# Designing a minibinder against a bacterial CENP-V/GFA domain-containing protein

Our target was a bacterial CENP-V/GFA domain-containing protein.

Target sequence: MSTHSPIHASAQAPAKSVTTVSCACGQVVYEAKGAPITSVICYCDDCQEGARQIELLPHAPPVQEPDGGTAYLAYRKDRVTCVRGQSLLRHHKIRAGSATNRVLATCCNSAMLISFDDAKHWVDLYRSRCNGDNWPVQMRICTKFKAAHHIIPAGVPQHPHYPLSLIMKLVRARFAMLLHR

Starting binder sequence: QSFFAGLSADDRKFVILAIPFLSALERYRERKANAEERDRREVEEAERLFQEFHRQMVHHLFGNQ

Structure prediction before any mutation:
């Protein structure tokens, strides 16, 4: 049993941490450096439809929470790199013309992350593929689309749409990127 | 050259939206926090401006998925 002194653990900068995102079979791996912009569970119609379409693929691991939400870690895209298996990736669009890509590992149909064709500065890592539990969920968003019979646990802010707090986190992250920080 | 001239087109679009959004948010918060009853019209006008830029920022960040 380790007796390391936990009282100094908070002095370690989270920016040195690496979150690994792995497909179910291990052939595709991303690394995300440092802390995410935020940790969210989203209930919007597109997240629900995306989960439905992906989970119908052969052998695809689940992406949706039992309550109909999908859990993500949002990261600056300049902090996320595919380090293994890039040739195995396929972009899935839930409808023609969508700017949103659900990036799949074709070897096992694992959903790895959401990326965008437009100039959005972040990606959303599917939390089910992320190693570790270092980043507690900070908010549940777009809850107006949740099925009425599901019960969302208390203790984390719930928002029917995109809350101002999320928008501010994304805006601050973009300014940090502009300033090369 | 100016800071603005050195930005990519996409960074310029972001800054053009983000600065008025942040300014309108700060103005609304200040008016709301310091409001007397006689200031109601000014608070409502600040709120309308903030809501418009907030809608534009939401559309920029999350629109057309």
């Amino acid at each position: 049993m380790s007796t390391h002194s936990p009282i100094h653990a908070s002095a370690q900068a989270p920016a040195k941490s690496v979150t690994t995102v792995s497909c179910a079979c291990g052939q595709v791996v991303y690394e995300a450096k440092g802390a995410p912009i935020t940790s969210v569970i989203c209930y919007c119609d597109d997240c629900q439809e995306g989960a439905r379409q992906i989970e119908l693929l052969p052998h695809a691991p689940p992406v949706q929470e039992p309550d109909g939400g999908t859990a993500y870690l949002a990261y600056r895209k300049d902090r996320v790199t595919c380090v293994r298996g890039q040739s195995l990736l396929r972009h899935h669009k839930i409808r023609a013309g969508s700017a949103t890509n659900r990036v799949l590992a074709t070897c096992c149909n694992s959903a790895m992350l959401i990326s965008f064709d437009d100039a959005k500065h972040w990606v959303d890592l599917y939390r089910s593929r992320c190693n570790g539990d270092n980043w507690p969920v900070q908010m549940r968003i777009c809850t107006k689309f949740k099925a009425a019979h599901h019960i969302i646990p208390a203790g984390v802010p719930q928002h029917p749409h995109y809350p101002l707090s999320l928008i501010m986190k994304l805006v601050r992250a973009r300014f940090a990127m502009l300033l090369h920080r | 050259q100016s800071f603005f001239a050195g930005l990519s087109a996409d960074d310029r679009k972001f800054v053009i939206l983000a600065i008025p959004f942040l300014s309108a948010l700060e103005r609304y918060r200040e008016r709301k926090a310091n409001a007397e009853e006689r200031d109601r019209r000014e608070v409502e006008e600040a709120e309308r401006l903030f809501q418009e830029f907030h809608r534009q920022m939401v559309h920029h960040l999350f629109g057309n998925q």

Every binding outcome here was computed from predicted structures, and nothing was measured.

## 1. Phe14Asp

As a result of Phe14Asp, predicted affinity fell sharply. In the binder's first helix, Phe14 had rested against target Val171, Arg174, Phe175 and Leu178. With aspartate, the binder could not be placed reliably, probably because a small, charged side chain suited this largely greasy patch so poorly. The starting design remained the running best.

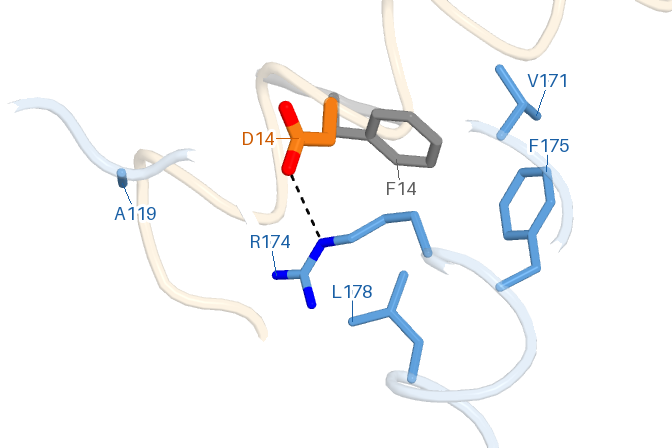
Phe14Asp near target Ala119, Val171, Arg174, Phe175 and Leu178, with the old side chain gray, the new one orange and target residues blue. In every panel, a dashed line is a polar contact in that particular model; the description keeps to bonds found in a majority of the models.

## 2. His60Phe

In the His60Phe variant, predicted recognition of the target was better. This second-helix position traded a glancing contact with target Lys120 for one with target Arg174, while binder Gly63 gained a backbone hydrogen bond to target Lys120. The benefit may therefore have been indirect. We carried His60Phe forward.

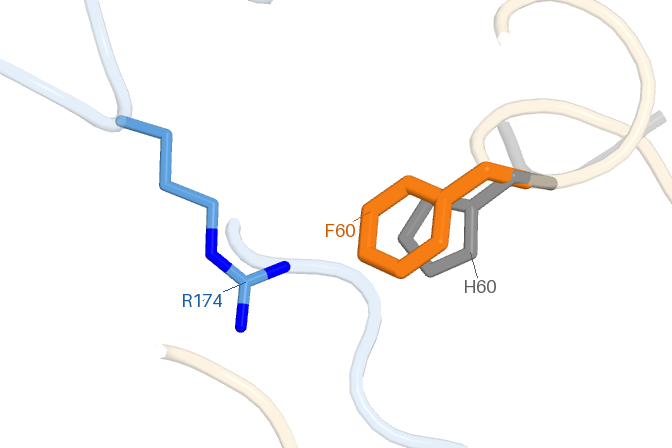
His60Phe beside target Arg174.

## 3. His54Phe

Binding-wise, the His54Phe variant was predicted to be greatly improved. In the second helix, histidine had met only target Ile167. Phenylalanine reached Pro163 and Leu164 as well, and binder Met57 also settled against target Ile167. This nonpolar surface apparently preferred a hydrophobic partner to a polar ring. His54Phe joined the running best.

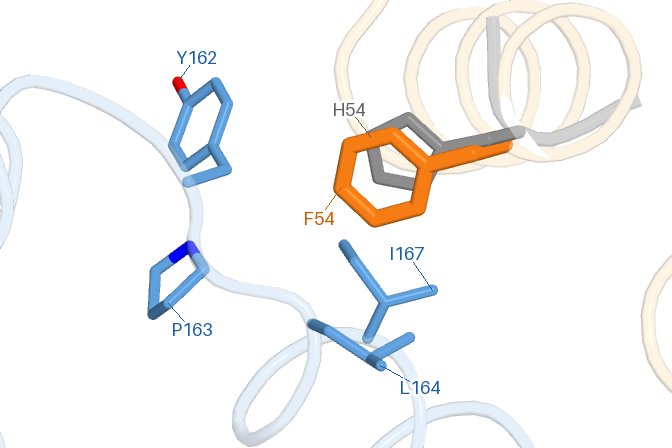
His54Phe with target Tyr162, Pro163, Leu164 and Ile167.

## 4. Phe50Ile

As a result of Phe50Ile, modelled affinity dropped steeply. One helical turn from binder position 54, Phe50 had leaned on target Leu164, whereas isoleucine found no lasting contact. It was still hydrophobic, but probably too short to bridge the gap. We kept Phe50.

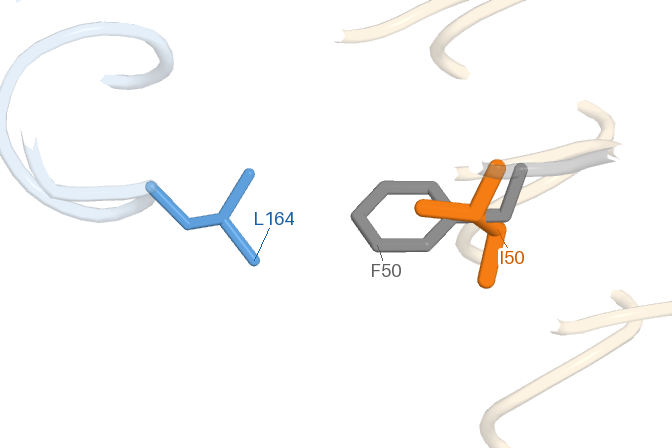
Phe50Ile beside target Leu164.

## 5. Phe60Ile + Leu61Phe + Phe62Tyr

In the Phe60Ile + Leu61Phe + Phe62Tyr variant, predicted recognition was poorer. Near the end of the second helix, Ile60 grazed target Lys120 instead of Arg174. Phe61 kept leucine's contacts with target Trp122, Ile167 and Leu170 and added His121 and Val171. Tyr62 met the same target residues as before: Trp122, Tyr162, Leu166, Ile167 and Leu170.

Meanwhile, binder Met57 lost target Ile167 and Val171. We could not pin the decline on any one replacement, and the running best stood.

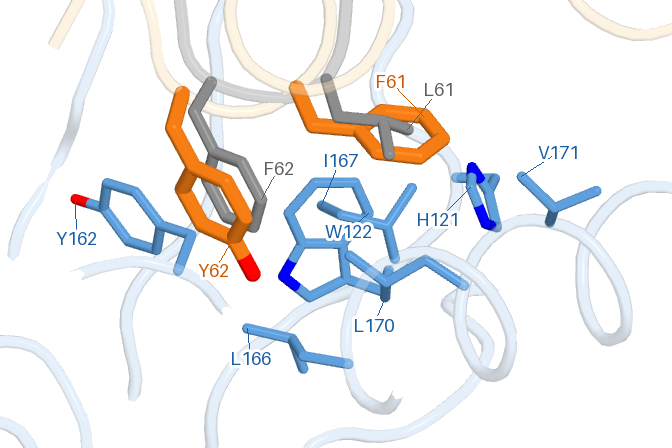
Leu61Phe + Phe62Tyr among target His121, Trp122, Tyr162, Leu166, Ile167, Leu170 and Val171.

## 6. Asp11Thr

Binding-wise, the Asp11Thr variant was predicted to be severely impaired. Asp11, in the first helix, had formed a salt bridge with target Arg174. Threonine still touched target Leu178, but offered the arginine only a neutral hydrogen bond. That suggested the negative charge itself mattered, and Asp11 stayed.

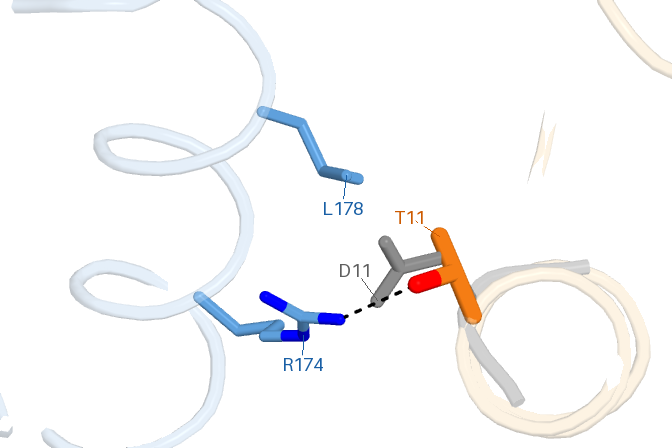
Asp11Thr with target Arg174 and Leu178.

## 7. Asp10Glu

With Asp10Glu, computed affinity held about level. Both side chains lay against target Ala119, so this first-helix position seemed to tolerate a longer acid without profiting from it. The running best kept Asp10.

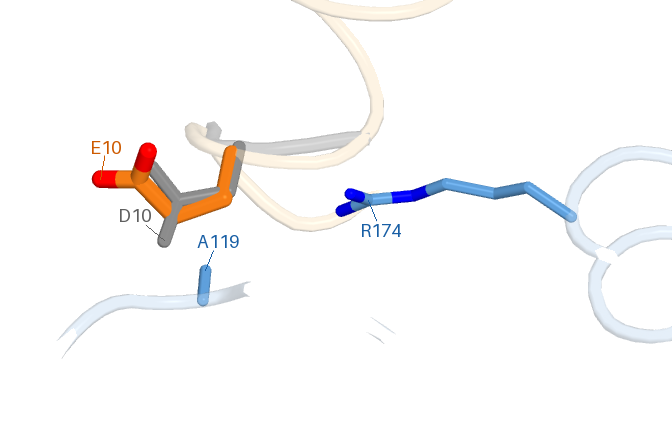
Asp10Glu near target Ala119 and Arg174.

## 8. Val58Trp

In the Val58Trp variant, modelled recognition was much poorer. Tryptophan touched target Tyr162 and Ile167, just as valine had. But its second-helix neighbors suffered: binder Phe54 lost target Pro163, and binder Met57 lost target Ile167. The bulky ring may have disturbed the fit of the helix. We retained Val58.

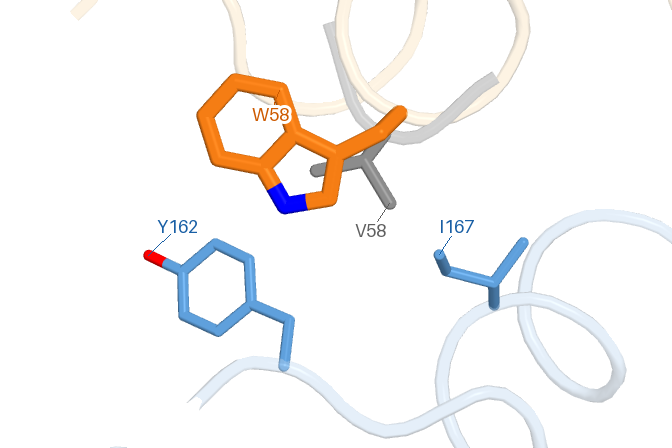
Val58Trp beside target Tyr162 and Ile167.

## 9. Arg40Glu + Phe53Tyr + Leu61Phe

Binding-wise, the Arg40Glu + Phe53Tyr + Leu61Phe variant was predicted to be improved. Second-helix positions 40 and 53 had no persistent target contact before or after. Phe61 again added target His121 and Val171 to leucine's contacts, this time with a backbone hydrogen bond to target Lys120. Binder Gln65 picked up hydrogen bonds to target Thr100 and Tyr162, although binder Met57 let go of target Ile167 and Val171.

Broader packing by Phe61 was a plausible contributor, but it was never tested alone, and design 5 had fared worse with it in different company. All three replacements entered the running best.

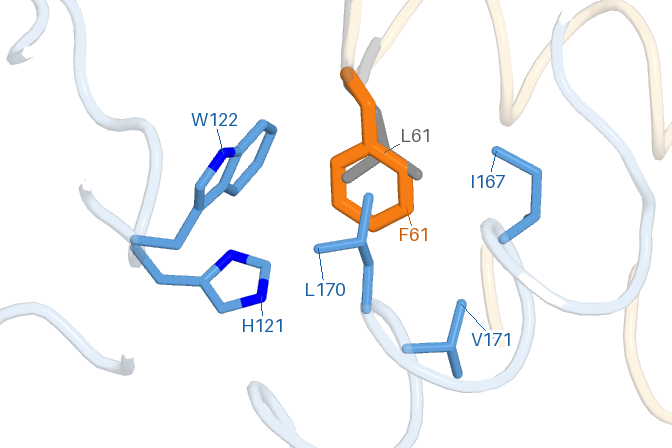
Leu61Phe among target His121, Trp122, Ile167, Leu170 and Val171.

## 10. Leu7Ala + Phe61Ile + Phe62His

As a result of Leu7Ala + Phe61Ile + Phe62His, predicted affinity decreased greatly. Binder loop position 7 lost its faint touch on target Leu178. Ile61 reached only target Trp122, Tyr162 and Leu170. His62 met target Cys44 and hydrogen-bonded to Tyr162, but gave up Trp122, Leu166, Ile167 and Leu170.

The first helix's contacts shifted too, with binder Phe14 leaving target Phe175 and Leu178. Losing two hydrophobic rings probably hurt, though we could not separate the three effects. None of these replacements was kept.

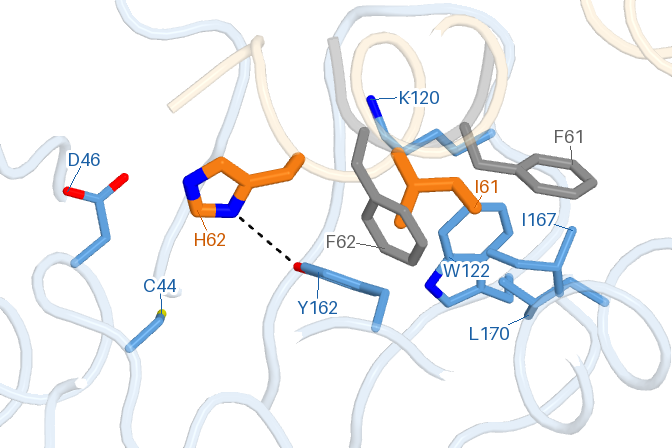
Phe61Ile + Phe62His with target Cys44, Asp46, Lys120, Trp122, Tyr162, Ile167 and Leu170.

## 11. Phe14Leu + Ile19Val + Phe61Glu

In the Phe14Leu + Ile19Val + Phe61Glu variant, computed recognition was far poorer. In the first helix, Leu14 retained only target Arg174, and position 19 no longer brushed target Phe175. Glu61 kept the backbone hydrogen bond to target Lys120 but packed against Trp122 alone, and the binder's tail lost hydrogen bonds. Thinner hydrophobic packing on both helices was a likely cause. The running best did not change.

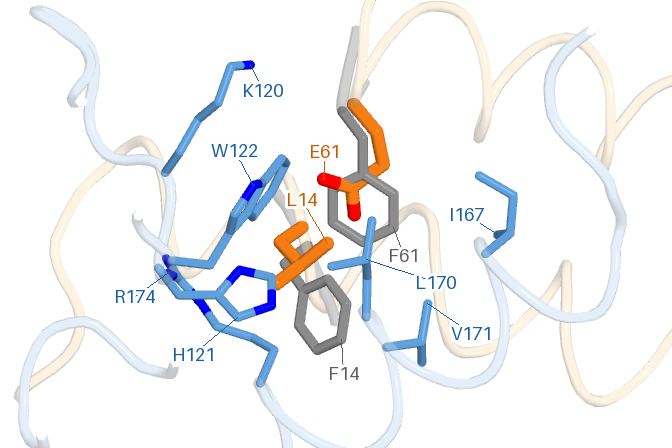
Phe14Leu + Phe61Glu with target Lys120, His121, Trp122, Ile167, Leu170, Val171 and Arg174.

## 12. Phe14Ile

Binding-wise, the Phe14Ile variant was predicted to be impaired. Isoleucine held on to target Arg174 but lost Val171, Phe175 and Leu178. Binder Met57 regained target Ile167, while binder Asn64 lost its backbone hydrogen bond to target Lys120. Being hydrophobic was apparently not enough at position 14 without the ring's breadth, so Phe14 stayed.

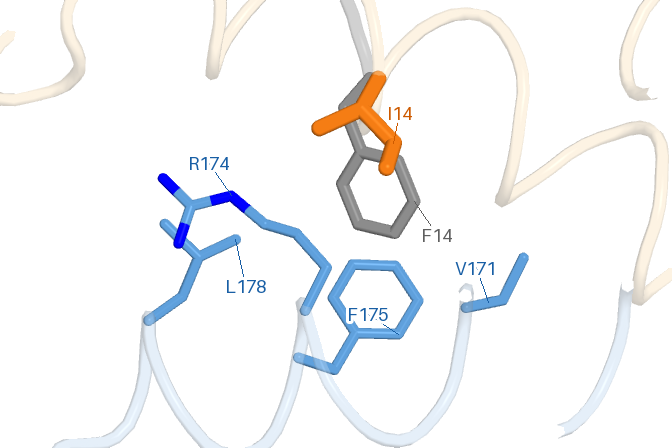
Phe14Ile beside target Val171, Arg174, Phe175 and Leu178.

## 13. Asp11Glu + Phe14Leu + Phe50Val

As a result of Asp11Glu + Phe14Leu + Phe50Val, expected affinity fell a long way. Glu11 preserved the salt bridge to target Arg174. Leu14, however, touched only that arginine, Val50 lost target Leu164, and the binder's tail again shed hydrogen bonds. The missing rings echoed designs 4 and 12, making them likelier causes than the longer acid. We carried none of this forward.

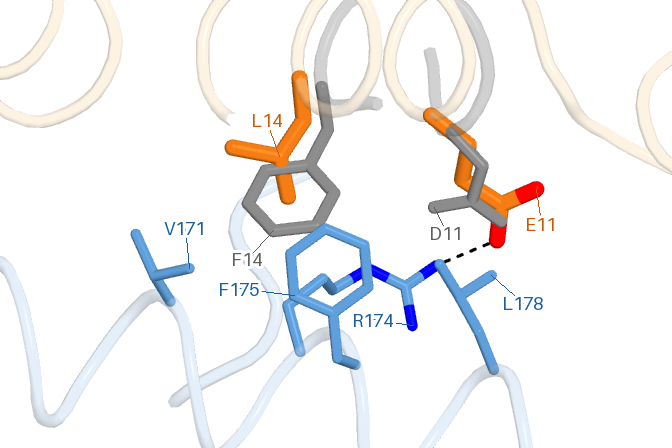
Asp11Glu + Phe14Leu near target Val171, Arg174, Phe175 and Leu178.

## 14. Phe14Gln

In the Phe14Gln variant, predicted recognition was poorer. Glutamine also kept only target Arg174. Binder Asp11 lost target Leu178, and binder Asn64 lost its hydrogen bonds to target Asp118 and Lys120. Polar glutamine and nonpolar isoleucine had thus fallen short in similar ways, which pointed to the absent ring. Phe14 remained.

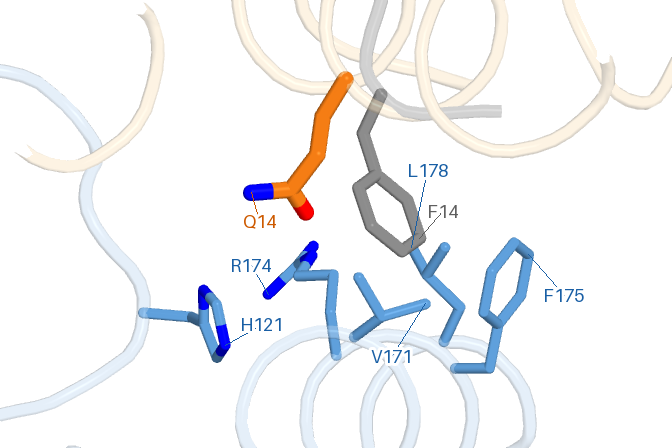
Phe14Gln with target His121, Val171, Arg174, Phe175 and Leu178.

## 15. Arg29Lys

Binding-wise, the Arg29Lys variant was essentially unchanged in the prediction. This first-helix arginine had only skimmed target Leu164, and lysine made no stable contact, so there was probably little to lose. We kept Arg29.

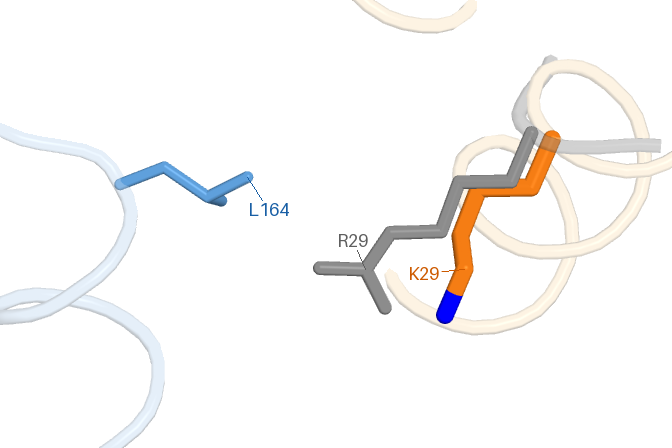
Arg29Lys near target Leu164.

## 16. Phe54Met

With Phe54Met, modelled affinity held roughly steady. Methionine covered target Leu164 and Ile167 but not Pro163, and binder Phe62 lost target Ile167. Together with design 3, this suggested that position 54 needed hydrophobic bulk more than an aromatic ring. The running best retained Phe54.

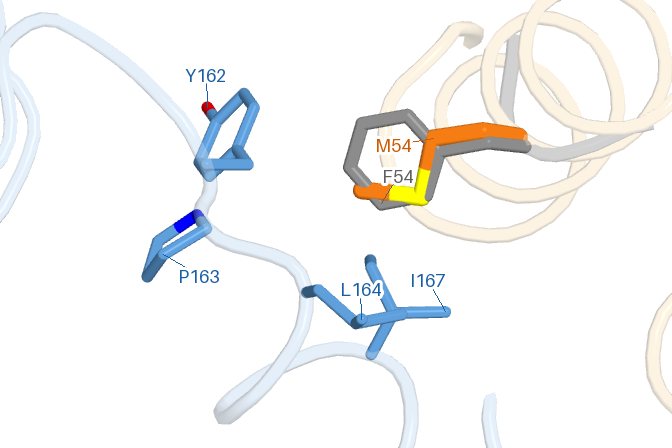
Phe54Met with target Tyr162, Pro163, Leu164 and Ile167.

## What the predictions favored

The best overall was design 9, carrying Arg40Glu + Phe53Tyr + His54Phe + His60Phe + Leu61Phe. It was predicted to bind far better than the starting design.

Final binder sequence: QSFFAGLSADDRKFVILAIPFLSALERYRERKANAEERDEREVEEAERLFQEYFRQMVHFFFGNQ

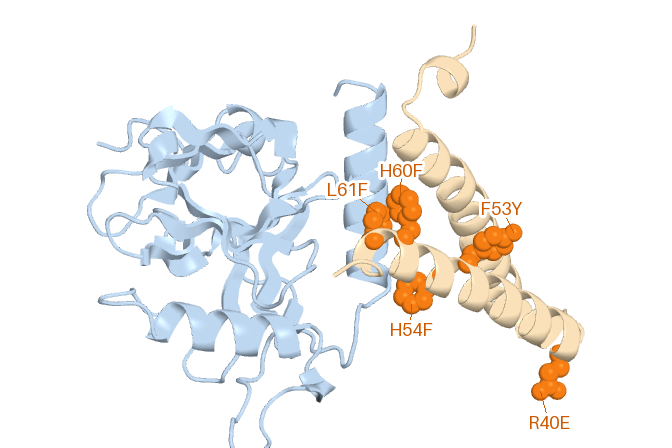
The final complex, with the target pale blue, the binder pale orange and side chains that differ from the start as orange spheres.

So what did this target want? The predictions favored broad hydrophobic coverage of its helical stretch from Leu164 to Leu179 and of nearby Trp122. On the binder's first helix, that meant phenylalanine at 14, supported by an acid at 11 to pair with target Arg174. Binder Phe21, Leu22 and Leu25 packed around target Met168, though they were never varied.

On the second helix, the predictions favored phenylalanine at 50, phenylalanine or methionine at 54, compact valine at 58, and phenylalanine over histidine at 60. The best design also had phenylalanines at 61 and 62, positions tested only in combinations, and hydrogen bonds from Asn64 and Gln65 in its tail.

The predictions argued against smaller side chains at binder positions 14 and 50, even hydrophobic ones, and especially against aspartate at 14. They also disfavored removing the charge at 11 or putting bulky tryptophan at 58.